The binder covers a mixed surface on an N-acetyltransferase domain-containing protein from Eubacteriales: a helix bearing both acidic and hydrophobic side chains, together with neighbouring strands and loops. All structures and binding effects described here are predictions, and none of the binders has been made or assayed.

Target sequence: MECIIEKNPSEYTINQIVSIAHDYTKDYFTTNVPEDTRIDLMFQRTIYLKKQEEIISFINFTCMDGTLQIMLMATKRTYGNRGYGKKLMLNFFEHIRQLGFSQVEVYTVPPKSKPIYKATLDFYKYMGFEIIKEYTELWESGAIQLRANI

Starting sequence of the 79-residue minibinder: YSEEEIEGMLRYLVRQTRQVLVRRGHKGLSEEEQEKIKKKMRDEIARADKDVSKIVRKAVEDVLASGSSGSSVSDDDRR

The predicted pose of the binder on its target:
């Protein structure tokens, strides 16, 4: 199991990440997310866990208005609930700490708008994220701003 | 860049700008405002491409004369 950090990843890597995102359009993501993810990877960095040739879990991230932000995170559904999300997040924290960041943010959907996101919110809280603010204007379903000190 | 790639880049930039504005306490962008921003960005891209072409042409001419430049993931749910 390798942890890899890339800017401008190969088409092979991009296709796997987009495929994971596509699988989540069944329940979590809006239908635009896979194509948006492909575009995002032209400009953002990605960190991912890889087993042989298979990408298991990824975080796409960038600096937004001076703040480091997770833009999208997913673990391949068949590898869910096995600690890969936590493993990836800990590697990510170490990486961005080495880059000199002391905080990271992520936005997620409020569970009151879409209950399936309760697990996502619980995961971020488990990893040390705290709720900072809720927005009604960012996403149609709303958005919760979360922050972790690292 | 193809027309499709340019449109994707414009969508990306508008998504990022909207998130920054909302995070800073501004209202989001209406669809009309988003389209105006996209149009302005397309015009600036076209101008920059023209400027680069002029720079390249001048450089070639000079050489030859001498004997030679964090959302946002989508408009809705999550992440």
């Amino acid at each position: 199991m390798e942890c890899i950090i890339e800017k401008n990843p190969s088409e092979y890597t991009i296709n796997q990440i987009v495929s994971i995102a596509h699988d989540y359009t069944k329940d979590y993501f809006t239908t635009n997310v896979p194509e948006d993810t492909r575009i995002d990877l032209m400009f953002q960095r990605t960190i991912y866990l890889k087993k042989q040739e298979e990408i298991i879990s990824f975080i796409n991230f960038t600096c937004m208005d001076g703040t480091l932000q997770i833009m999208l995170m997913a673990t391949k559904r068949t590898y869910g609930n096995r600690g890969y999300g936590k493993k990836l997040m800990l590697n990510f924290f170490e990486h961005i700490r080495q880059l000199g960041f002391s905080q990271v943010e992520v936005y997620t959907v409020p569970p009151k708008s879409k209950p399936i996101y309760k697990a996502t919110l619980d995961f971020y809280k488990y990893m040390g994220f705290e709720i900072i603010k809720e927005y009604t204007e960012l996403w149609e379903s709303g958005a919760i701003q979360l922050r972790a000190n690292i | 860049y193809s027309e499709e790639e340019i449109e994707g880049m414009l969508r990306y930039l508008v998504r990022q700008t909207r998130q920054v504005l909302v995070r800073r306490g501004h209202k989001g962008l209406s669809e009309e405002e988003q389209e105006k921003i996209k149009k302005k960005m397309r015009d600036e891209i076209a101008r920059a491409d023209k400027d680069v072409s002029k720079i390249v042409r001048k450089a070639v001419e000079d050489v030859l004369a001498s004997g030679s430049s964090g959302s946002s993931v989508s408009d809705d749910d999550r992440r």

The binder has three helices and a C-terminal tail. Its first helix runs from target residues D36, I39, D40 and F43 across M64 and D65 toward E105 and L138. Each design applies one or more swaps to the current lead, the best sequence so far, and is compared with it.

## Design 1: V60A and G70L

Binder V60, in helix 3, has no stable contact with the target, while G70 in the tail grazes target W139. Predicted affinity is higher with these swaps, and the design becomes the current lead. Neither A60 nor L70 settles against the target, so their contacts do not explain the gain.

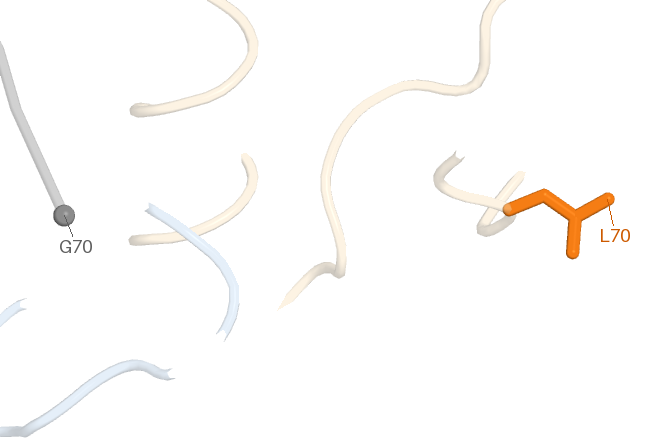
G70L, with the old binder overlaid on the new pose, the old residue in gray and the new in orange; target residues, blue in these close-ups, are too distant to appear. Throughout, dashed lines are the polar contacts of just the one model drawn; the text goes by what most predictions agree on, which may be fewer bonds.

## Design 2: G8A and Y12F

In binder helix 1, G8 brushes target I39, and Y12 rests on target I39, D40 and F43 while hydrogen bonding to Q44. The pair lowers predicted affinity and is dropped. A8 meets I39 and F12 retains the ring packing, but the bond to Q44 disappears. The binder shifts, making new tail contacts with target T30, D40 and M71. Loss of the tyrosine hydroxyl is a plausible cause, although added bulk at position 8 may contribute.

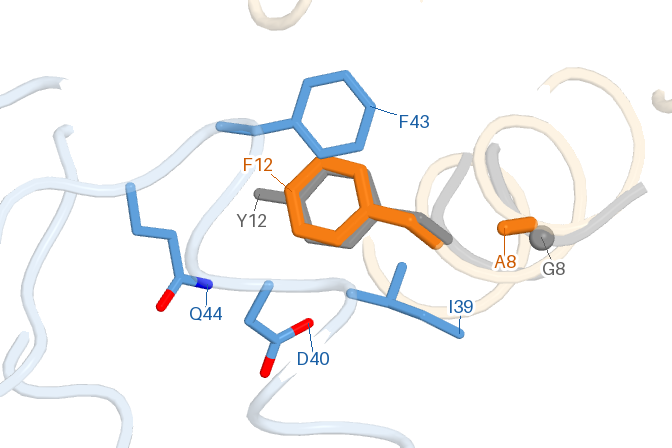
Y12F and G8A beside target I39, D40, F43 and Q44.

## Design 3: G8M and D77L

Both binder residues make only light contact, G8 with target I39 and the tail's D77 with target T30, V33 and W139. Predicted affinity is lower, so the current lead stands. M8 lies against target I39 and M42, L77 has no lasting partner, and in the shifted pose binder M9 loses M42. The new methionine may displace its neighbour, though the tail swap could also be responsible.

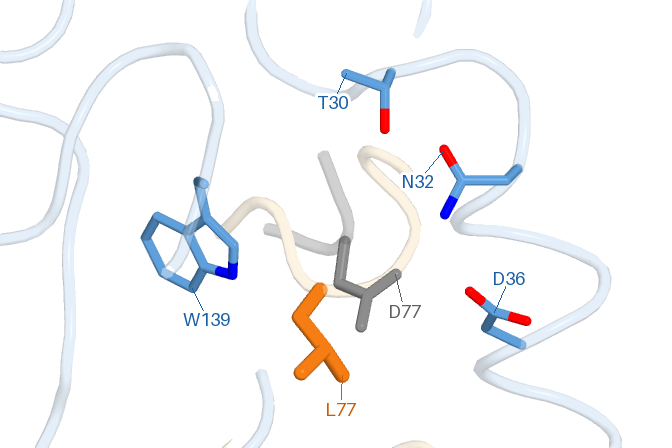
D77L with target T30, N32, D36 and W139.

## Design 4: R15V

R15, in binder helix 1, lies against target D36 and forms salt bridges with D36 and D40. With valine here, predicted affinity is far lower, and the swap is discarded. No reliable binding pose emerges. A short, neutral side chain cannot pair with these aspartates, and valine is also less suited to a helix; either could underlie the loss.

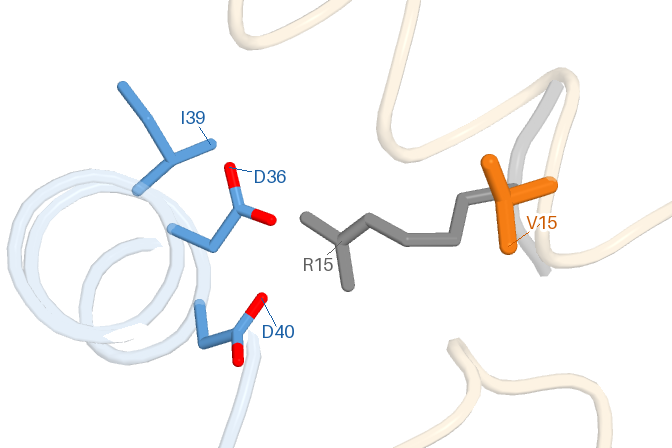
R15V near target D36, I39 and D40.

## Design 5: R23K and D76N

Binder R23, late in helix 1, forms a salt bridge with target E105 close to the like-charged target R147. D76 in the tail skims target T30, N32 and W139. Predicted affinity is essentially unchanged, and neither swap is kept. K23 maintains the bridge and N76 rests on T30, suggesting that lysine can supply the positive charge in place of arginine.

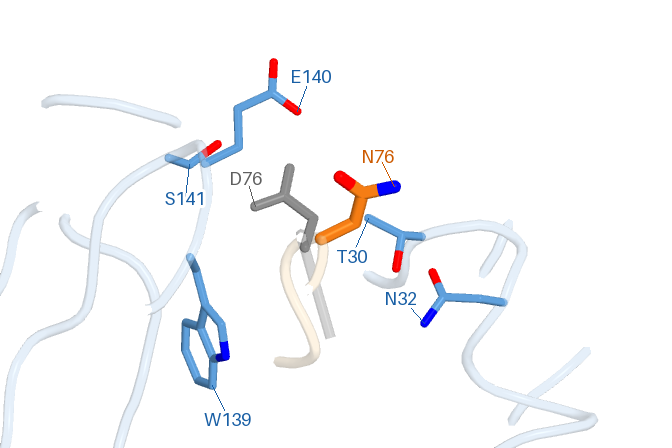
D76N among target T30, N32, W139, E140 and S141.

## Design 6: Q19S

Q19 extends from binder helix 1 to lie against target M64 and L138. Serine gives lower predicted affinity, so glutamine stays. S19 scarcely reaches either residue, and the pose moves, bringing binder R23 to target Q69 and Y107. Those additions apparently fail to replace the packing of the longer side chain against a hydrophobic patch.

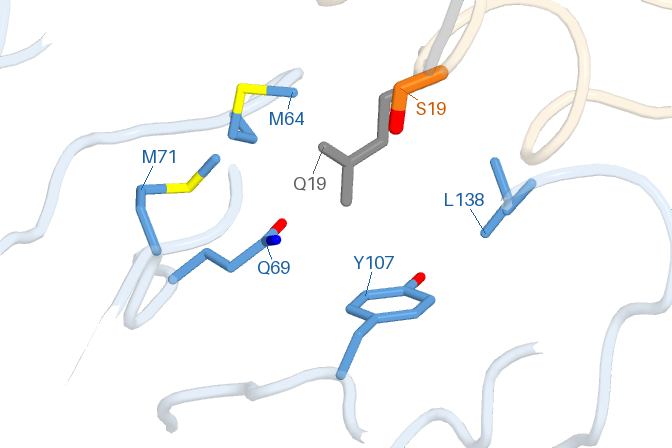
Q19S with target M64, Q69, M71, Y107 and L138.

## Design 7: Y12I and R79E

Binder Y12 covers target I39, D40 and F43 and bonds to Q44, while the terminal R79 leans on target Y28 and Y117. This design has lower predicted affinity and is set aside. In a shifted pose, I12 touches only target D36 and I39, and E79 has no stable contact. Binder R15 stops packing against D36, although R23 gains a hydrogen bond to target T67. Losing the tyrosine's reach toward F43 and Q44 probably matters, but the swaps cannot be separated.

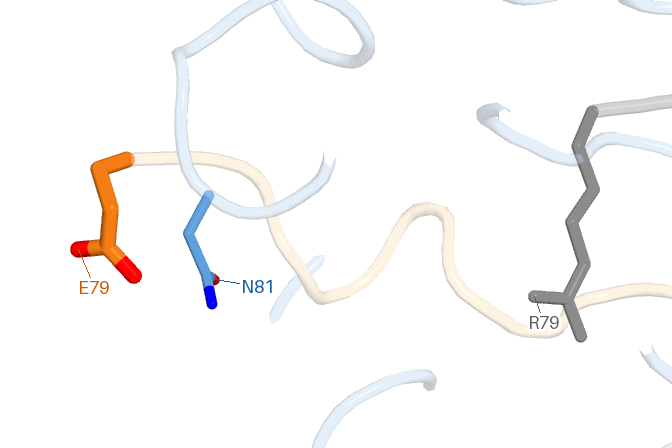
R79E and target N81, with the old binder overlaid on the new pose.

## Design 8: D76S and R78F

In the binder's tail, D76 lightly touches target T30, N32 and W139, and R78 pairs with target D40 while lying on L72 and W139. Predicted affinity stays about level, leaving the current lead in place. S76 has no persistent contact and F78 only grazes N32 and W139; the pose shifts, and binder R23 bonds to target T67. The lost tail contacts may be worth little, or may be offset by the rearrangement.

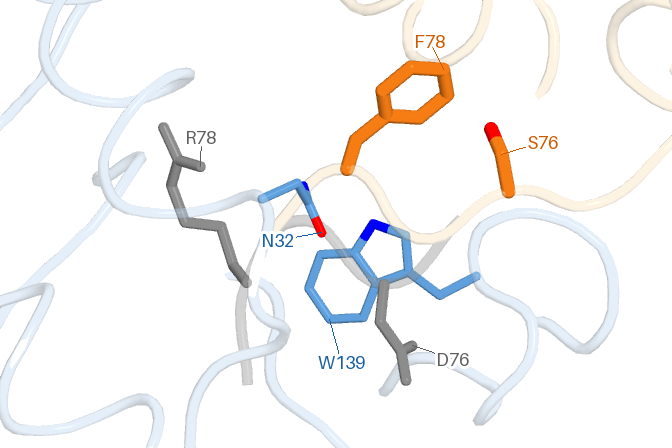
R78F and D76S near target N32 and W139, with the old binder overlaid on the new pose.

## Design 9: Q19N and R57F

Binder Q19 sits against target M64 and L138, and R57 in helix 3 forms a salt bridge with target D65. Together the swaps leave predicted affinity far lower, and both are rejected. The binder can no longer be placed with confidence. Shortening residue 19 may weaken packing, as serine appears to do, and removing the charge opposite D65 could add to the cost.

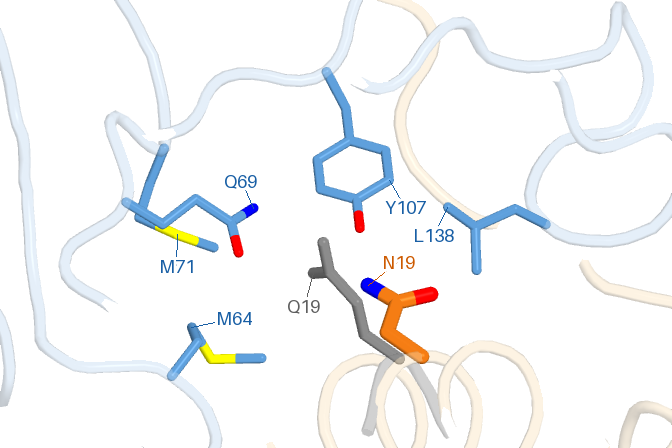
Q19N beside target M64, Q69, M71, Y107 and L138.

## Design 10: M9D and Q19R

Both positions in binder helix 1 face hydrophobic target residues: M9 meets M42 and F43, and Q19 meets M64 and L138. Predicted affinity is lower than for the current lead, which is retained. The pose is too uncertain to assign new contacts. Placing charges against nonpolar surfaces is a likely penalty, though the share of each swap is unknown.

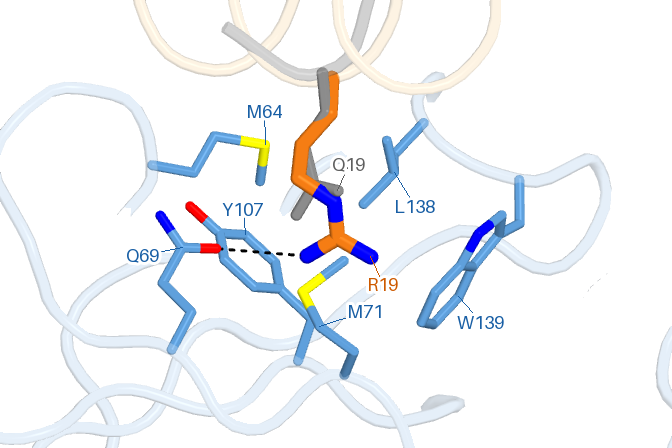
Q19R with target M64, Q69, M71, Y107, L138 and W139.

## Design 11: D75T

D75 in the binder's tail makes glancing contact with target L138, W139 and E140. The swap has little effect on predicted affinity and is not carried forward. T75 only brushes E140, so the position seems too loosely engaged for removing a negative charge to matter.

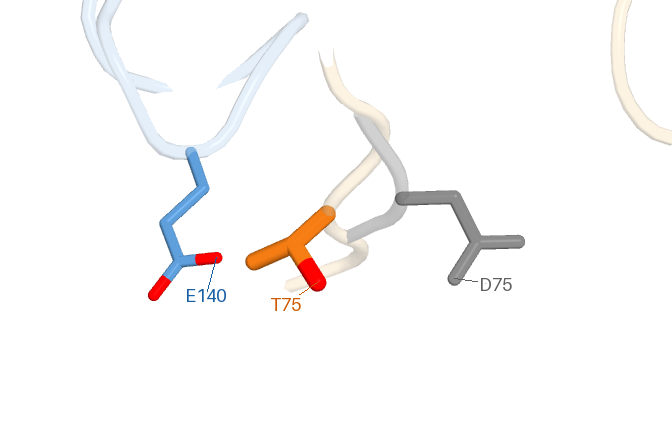
D75T next to target E140.

## Design 12: R18E

R18, in binder helix 1, hydrogen bonds to the backbone of target E137 and L138 and rests against L138. Reversing its charge leaves predicted affinity about the same, and the current lead keeps arginine. E18 finds no regular partner. As the pose adjusts, binder Y12 loses its bond to target Q44 and binder R23 gains one to target T67. The R18 contacts appear dispensable, and the Q44 bond is evidently not essential in every pose.

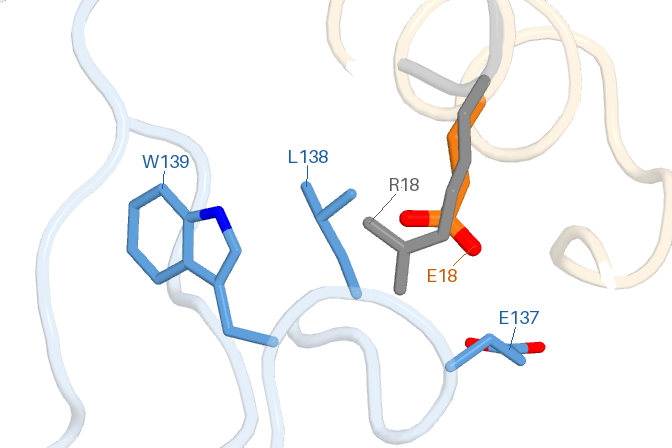
R18E near target E137, L138 and W139.

## Design 13: A46L

A46 lies in binder helix 2, without sustained target contact. Predicted affinity is far higher with leucine, making this design the current lead. The pose shifts, yet L46 also lacks stable contact with the target, so no direct interaction accounts for the gain. The larger hydrophobic side chain might improve packing among the binder's helices and alter how they meet the target.

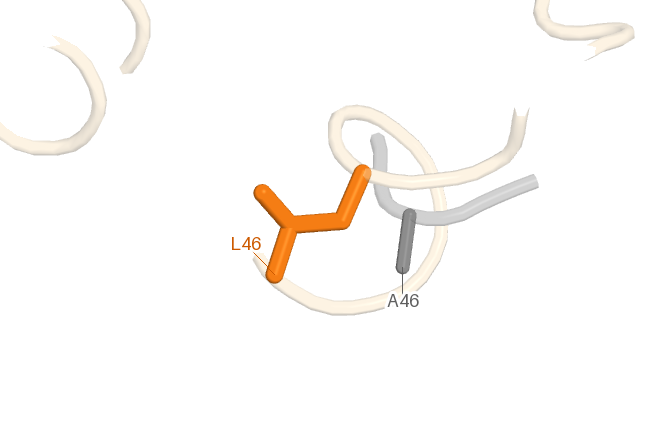
A46L, with no target residue near enough to be drawn.

## Design 14: M41Y and K54P

Neither binder M41 in helix 2 nor K54 in helix 3 consistently touches the target. The combination yields higher predicted affinity, and both swaps join the current lead. Y41 and P54 likewise stay off the interface, but binder loop residue K50 now lies against target K7 and hydrogen bonds to the backbone of target K7 and L41. Proline near the start of a helix could steady the preceding loop, or tyrosine could adjust internal packing; neither effect is isolated.

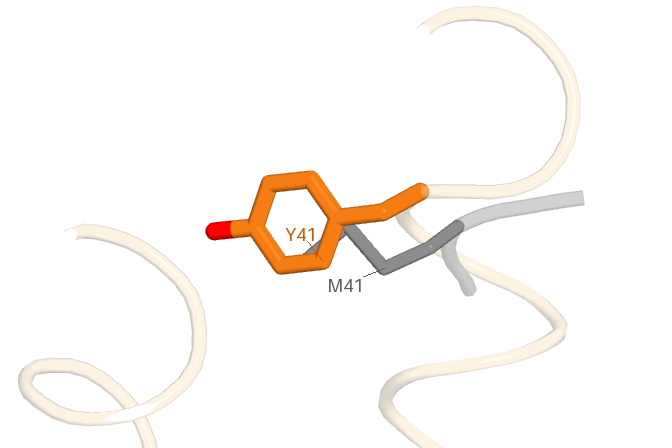
M41Y, with no target residue within drawing range.

## Design 15: R23F and S53D

Binder R23 pairs with target E105 near R147, and S53 in helix 3 just reaches target C63. Far lower predicted affinity rules this design out, and it has no dependable pose. Phenylalanine cannot make the salt bridge that lysine preserves, which may explain the drop. An added aspartate in the vicinity of target D65 could also be unfavourable.

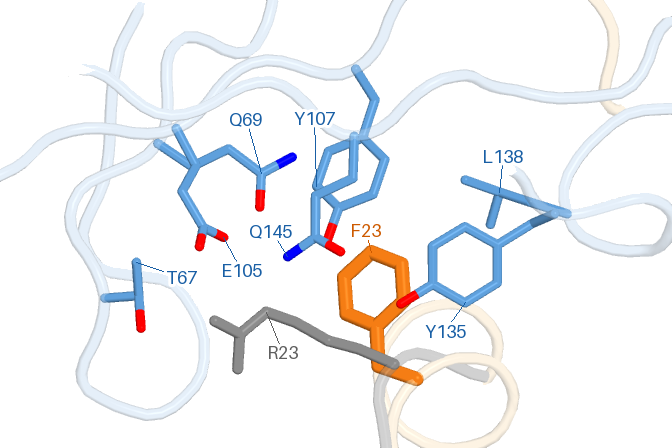
R23F among target T67, Q69, E105, Y107, Y135, L138 and Q145.

## Design 16: K50H and R79Q

Binder K50 hydrogen bonds to the target backbone at K7, L41, M42 and Q44 and lies against K7, N8, M42 and F43. Binder R79 loosely touches target residues including M71, Y107 and W139. Predicted affinity is comparable, and the current lead is unchanged. H50 keeps the backbone bonds to K7 and Q44 and packs against K7, F43 and Q44, while Q79 remains loosely engaged. Histidine seems to preserve enough of the lysine's role.

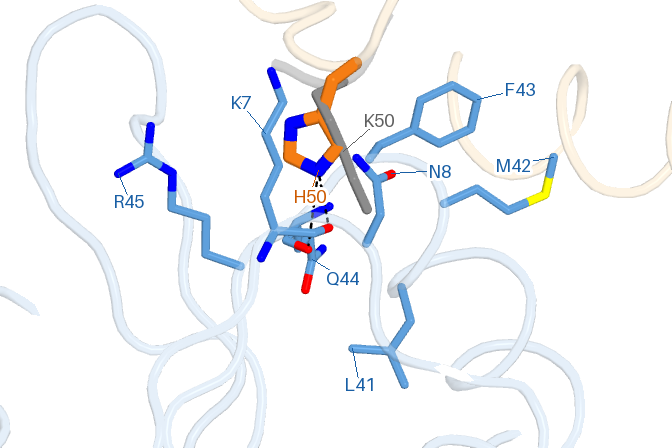
K50H beside target K7, N8, L41, M42, F43, Q44 and R45.

## The final design and the target's preferences

Design 14 is the best overall. It carries M41Y, A46L, K54P, V60A and G70L, with a confidently modelled interface and far higher predicted affinity than the start.

Final sequence: YSEEEIEGMLRYLVRQTRQVLVRRGHKGLSEEEQEKIKKKYRDEILRADKDVSPIVRKAAEDVLASGSSLSSVSDDDRR

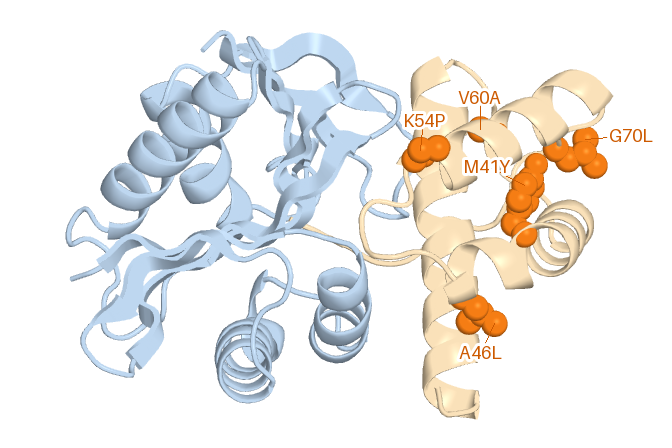
The whole final complex, with the target in pale blue, the binder in pale orange and side chains that differ from the start as orange spheres.

The predictions favour a binder helix that matches the target's alternating acidic and hydrophobic patches. Single swaps give the clearest support for arginine at binder position 15, facing target D36 and D40, and for a side chain with glutamine's reach at position 19, against target M64 and L138. Paired swaps suggest, less firmly, a hydrophobic residue at binder position 9 and tyrosine at 12, both near target F43. They also point to arginine or lysine at 23 for target E105 and a positive charge at 57 for target D65, which binder R24 also engages. At binder position 50, either lysine or histidine can hydrogen bond to the target backbone.

Binder position 18 and tail positions 75, 76, 78 and 79 each tolerate a swap. The changes to avoid are removing the positive charge at 15, 23 or 57, shortening residue 19, placing charges against the hydrophobic patches, and possibly enlarging G8. Every predicted gain comes from positions without stable target contact, so the predictions favour preserving the binding face while refining the scaffold behind it, most clearly with leucine at position 46.